The target is L-2,4-diaminobutyric acid acetyltransferase from Streptomyces.

Target sequence: MEDGAAIWRIARDSEVLDLNSSYSYLLWCRDFAATSAVARGEDGEPIAFVTGYIRPDRPETLVVWQVAVDQAHRGKGLAATLLDALTARVAAEQGLSCVETTITPDNTASDRLFTSYAQRHDVALEQEVLFDGGCSRRGRTCRRSCTG

Starting binder: ERVIEASEAVAKAVKARFAKEYDDISADEALERRPDGGWTLIIDAYVRRNGRAEQYSFEFYFRD

All structures and outcomes here were predicted by computer, and no binding was measured.

## Round 1

Val10 to Ile, Arg17 to Met and Tyr56 to Phe together had a positive predicted effect and gave the next parent. Binder Arg17 had sat near the like-charged target Arg120, whereas Met packed against that residue, Ala80, Thr81 and Asp84, plausibly easing repulsion. On the binder's strand, Phe56 traded a hydrogen bond to target Lys76 for packing. Helical Ile10 kept target Arg89 but left Ala85. No substitution could be credited alone.

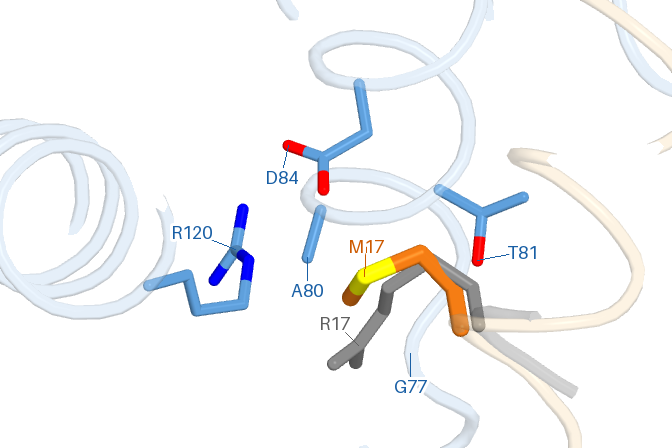
Arg17 to Met (old side chain gray, new orange), with target Ala80, Thr81, Asp84 and Arg120 in blue. The close-ups each come from a single predicted structure, whose polar contacts are dashed; the text goes by what most predictions agree on, which may be fewer bonds.

## Round 2

Ala53 to Arg, Ser57 to Phe and Tyr61 to Glu left the modelled interaction essentially unchanged, so the parent stayed. Along this binder strand, Arg53 found no lasting partner, while Phe57 added packing on target Arg40 and Gly41. Positions 57 and 61 kept their backbone hydrogen bonds to target Arg40 and Arg89, which may explain the tolerance.

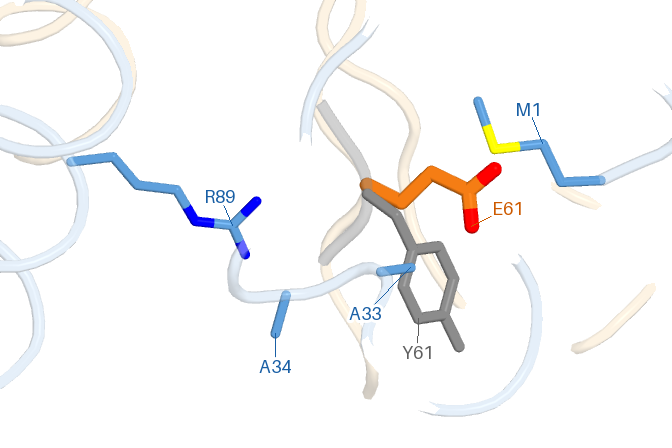
Tyr61 to Glu, with target Ala33 and Arg89.

## Round 3

The calculation disfavored Ala9 to Trp, Ile10 to Glu and Phe62 to Asp, and they were dropped. Both acids formed salt bridges with target Arg89, but Asp62 replaced aromatic packing with a negative charge near target Glu93. Trp9 touched target Ala92 instead of Ala88. The salt bridges may not have repaid the lost hydrophobic contact.

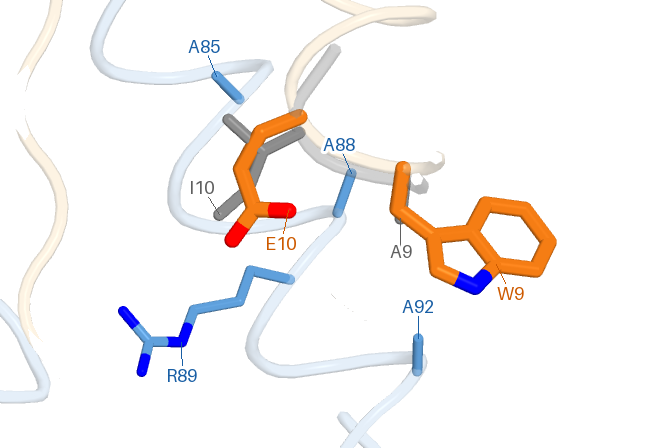
Ile10 to Glu and Ala9 to Trp, with target Ala88, Arg89 and Ala92.

## Round 4

With Phe56 to Trp, Ser57 to Val and Phe60 to His, the modelled interaction became much weaker, and the parent was kept. No reliable pose emerged. Phe56 had rested on target Ile47, Lys76 and Leu78, and Phe60 on Ala37 and Ala85. A bulkier ring at the first site or a polar one at the second could have been responsible.

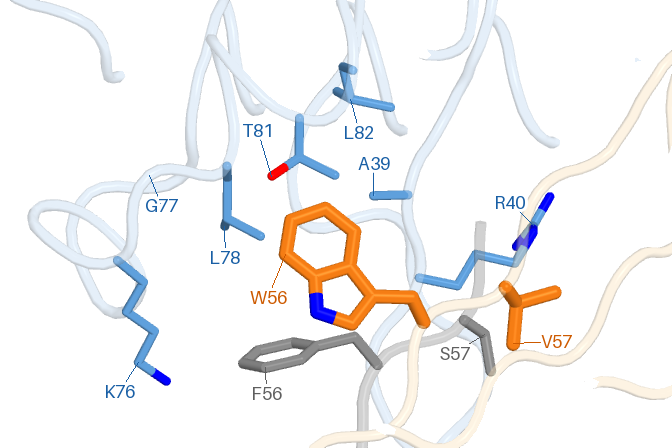
Phe56 to Trp and Ser57 to Val, with target Arg40, Lys76 and Leu78.

## Round 5

The predicted effect of Arg2 to Glu and Phe56 to His was strongly negative, so neither was retained. The binder could not be placed with confidence. Arg2 had hydrogen-bonded to the backbone of target Glu93, which Glu might instead repel, and polar His probably suited target Ile47 and Leu78 poorly.

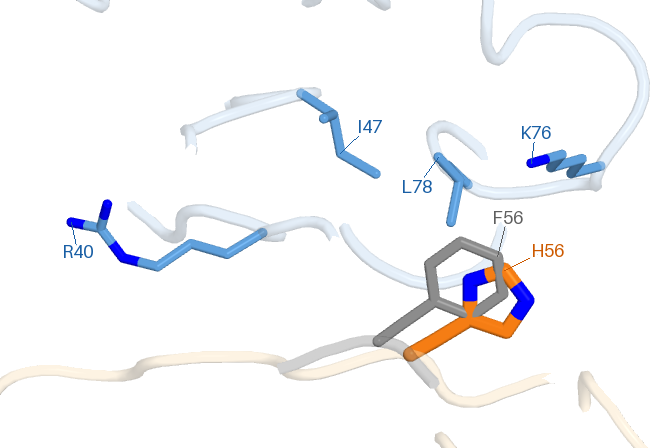
Phe56 to His, with target Ile47, Lys76 and Leu78.

## Round 6

Ala13 to Val and Phe18 to Leu were favored by the calculation and entered the parent. On the binder's helix, Ala13 had touched only target Ala85, while Val also reached Asp84 and Ala88. Position 18 merely grazed the target before and after. Fuller helix-to-helix packing at 13 was the likelier explanation, though it was not tested alone.

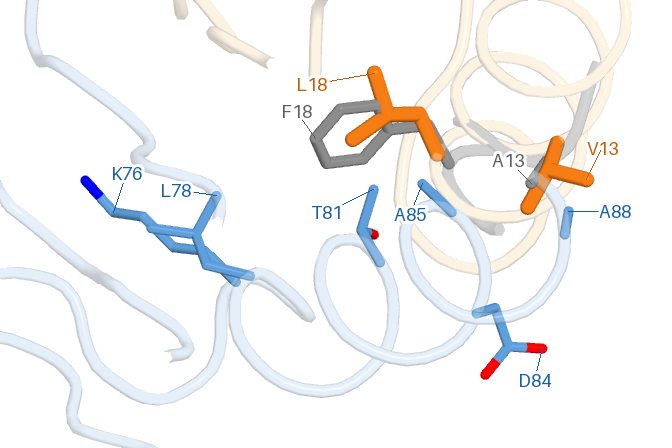
Ala13 to Val and Phe18 to Leu, with target Thr81, Asp84, Ala85 and Ala88.

## Round 7

Ala9 to Ile and Val14 to Gln made the modelled interaction far weaker and were discarded. The pose became uncertain. Binder Ala9 had only brushed target Ala88 and Ala92, whereas Val14 had packed on Thr81, where a longer, polar side chain may have fitted badly.

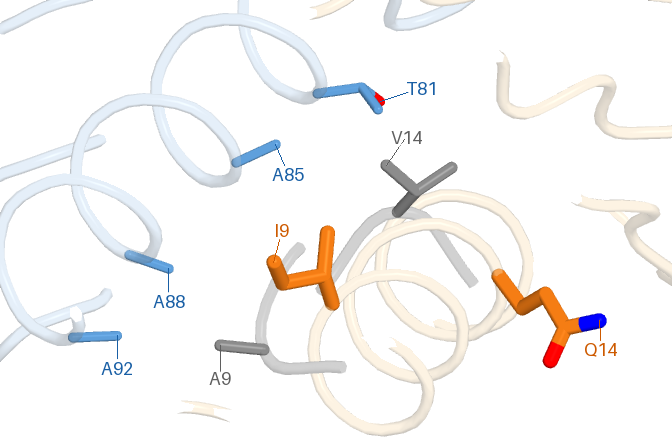
Val14 to Gln and Ala9 to Ile, laid onto the parent's pose, with target Thr81, Ala88 and Ala92.

## Round 8

For Ile10 to Thr and Ser57 to Arg, the predicted effect was negative, and the parent stood. Thr10 touched target Ala85 as well as Arg89, and Arg57 added packing to its backbone bond with target Arg40. Binder Tyr22 and Phe62, however, lost packing on target Lys76 and Glu93. Reduced hydrophobicity at 10 or neighboring positive charges at 57 might have contributed.

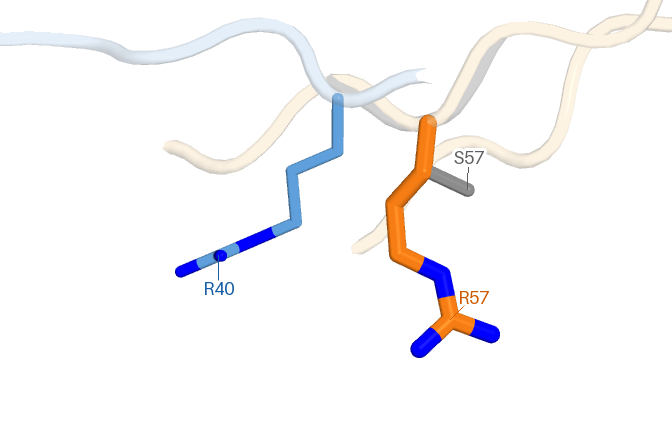
Ser57 to Arg, with target Arg40.

## Round 9

The modelled interaction grew stronger with Asp28 to Tyr and Glu54 to Asp, and both were carried forward. Position 28, on the binder's first strand, had no steady target contact either way. The shorter Asp54 preserved the salt bridge to target Lys76. The contacts did not explain the gain.

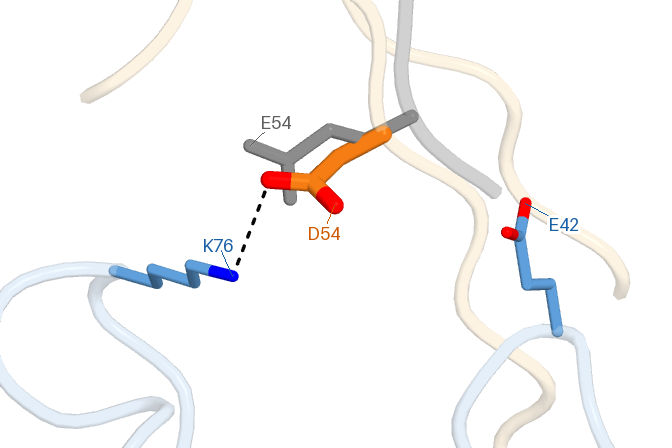
Glu54 to Asp, with target Glu42 and Lys76.

## Round 10

Tyr22 to Phe and Ala30 to Ser had no clear predicted effect and were not adopted. Without its hydroxyl, binder loop residue 22 exchanged a hydrogen bond to the backbone of target Lys76 for packing on that residue, perhaps an even trade. Position 30 remained out of steady contact.

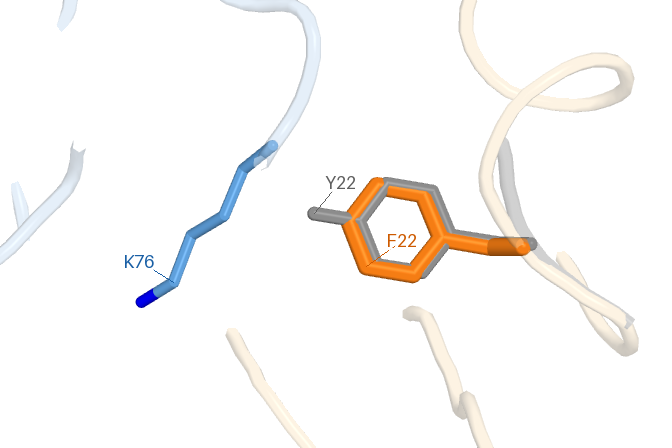
Tyr22 to Phe, with target Lys76.

## Round 11

Phe56 to Trp and Phe62 to Met were disfavored by the calculation, leaving the parent in place. Trp56 kept the contacts with target Ile47, Lys76 and Leu78, and Met62 still lay against target Arg89, although binder Glu21 lost target Gly77. The cause was unclear, but the surviving pose suggested that Trp56 alone had not caused the collapse in round 4.

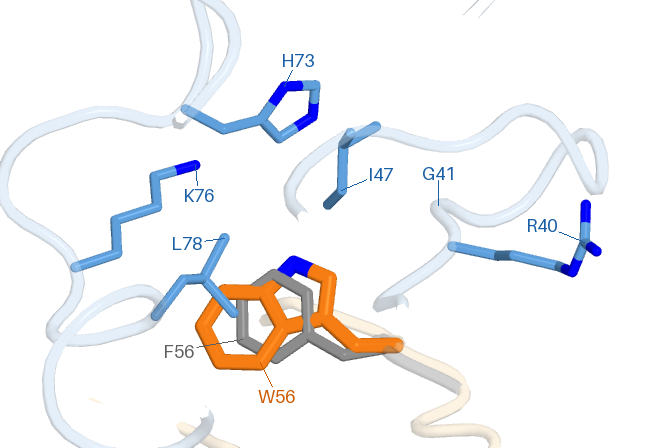
Phe56 to Trp, with target Ile47, Lys76 and Leu78.

## Round 12

Ile10 to Thr and Ser57 to Met weakened the modelled interaction and were set aside. Their contacts with target Ala85, Arg89 and Arg40 mirrored those of round 8. Since Met is uncharged, repulsion at 57 could not explain both losses, and suspicion shifted to the shared, more polar Thr10.

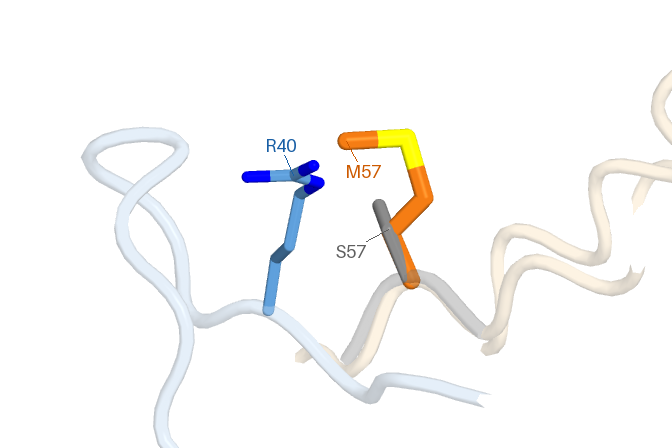
Ser57 to Met, with target Arg40.

## Round 13

The calculation strongly disfavored Val14 to Asp and Tyr61 to Gln, and the parent remained. No dependable pose was found. Tyr61 had packed on target Met1 and Ala33, but Glu had been tolerated there in round 2. As in round 7, a polar replacement for Val14, facing target Thr81, was the likelier cause.

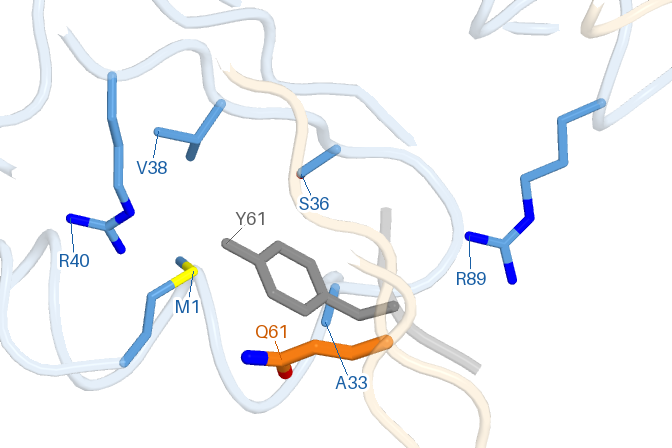
Tyr61 to Gln, laid onto the parent's pose, with target Met1, Ala33 and Arg89.

## Round 14

Ala9 to Leu and Glu21 to Ala made little difference to the modelled interaction and were not kept. Leu9 gained packing on target Ala88 as binder Val13 lost it, and Ala21 gave up the contact with target Gly77. This tolerance of bulk at 9 also pointed toward Gln14 as the problem in round 7.

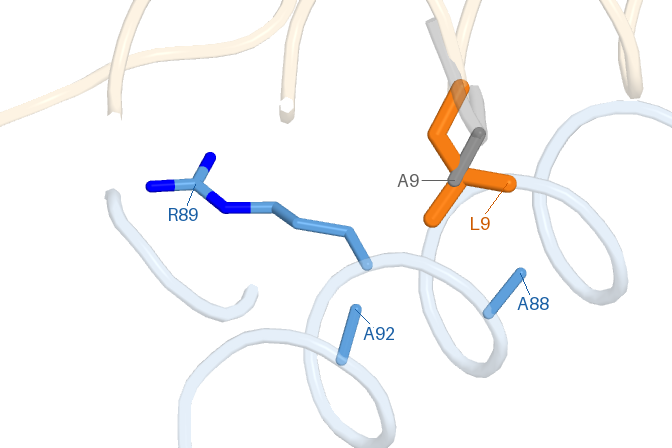
Ala9 to Leu, with target Ala88, Arg89 and Ala92.

## Round 15

Ala6 to Glu, Gln55 to Arg and Ser57 to Arg had a negative predicted effect, so the parent was retained. On the binder's helix, Glu6 reached target Ala92 but brought its charge close to Glu93, a possible source of repulsion. Arg55 packed on target Glu42 as Gln had, without a salt bridge, and Arg57 again lay against target Arg40.

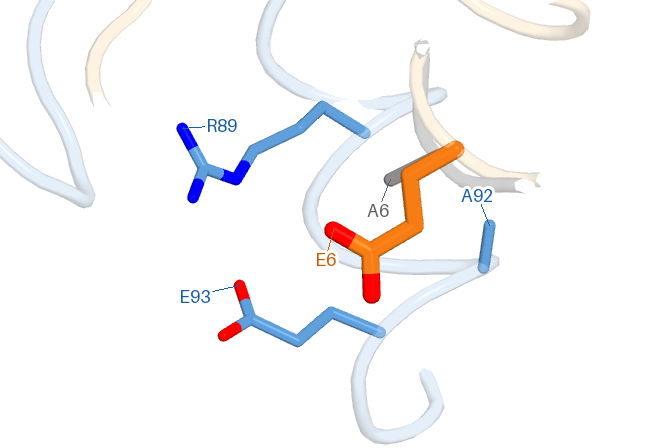
Ala6 to Glu, with target Ala92 and Glu93.

## Round 16

Under Ile10 to Thr, Met17 to Glu and Ser57 to Arg, the modelled interaction weakened sharply, and the set was rejected. Glu17 lost Met's packing on target Ala80 and Arg120 and sat near the acidic Asp84. The other two substitutions had cost less in round 8, albeit on an earlier parent, so Glu17 probably deepened the loss.

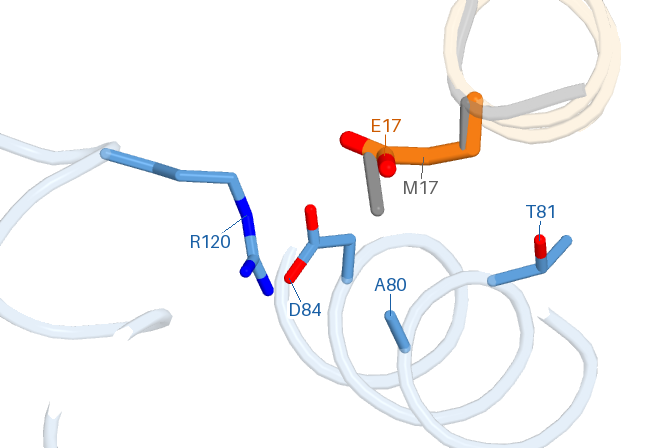
Met17 to Glu, with target Ala80, Thr81, Asp84 and Arg120.

## What the predictions favor

The best design came from round 9 and combined the substitutions of rounds 1, 6 and 9. Its predicted interaction was far stronger than the starting binder's, with a confidently modelled interface.

Final binder: ERVIEASEAIAKVVKAMLAKEYDDISAYEALERRPDGGWTLIIDAYVRRNGRADQFSFEFYFRD

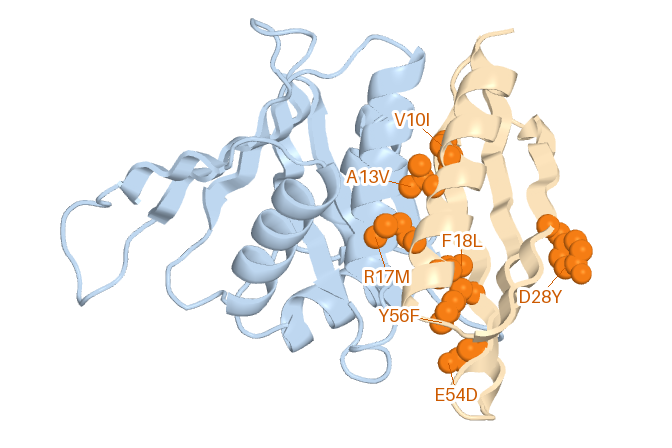
The final complex, with the target pale blue, the binder pale orange and side chains that differ from the start as orange spheres.

The predictions favored a nonpolar binder helix face against the target's helix: Ile10 on Arg89, Val13 on Asp84, Ala85 and Ala88, Val14 on Thr81, and uncharged Met17 between Asp84 and Arg120. The binder's strand paired with target Val38 and Arg40 through the backbone at 59 and 57. Its phenylalanines at 56, 58, 60 and 62 covered target Ile47, Leu78, Leu82, Ala85 and Arg89, while Asp54 and Glu59 formed salt bridges with target Lys76 and Arg40. Positions 58 and 59 were never varied.

Because substitutions came in groups, the cautions are inferences. The predictions argued against polar residues at binder positions 10 and 14, charge at 17, histidine at 56 or 60, and acids near target Glu93.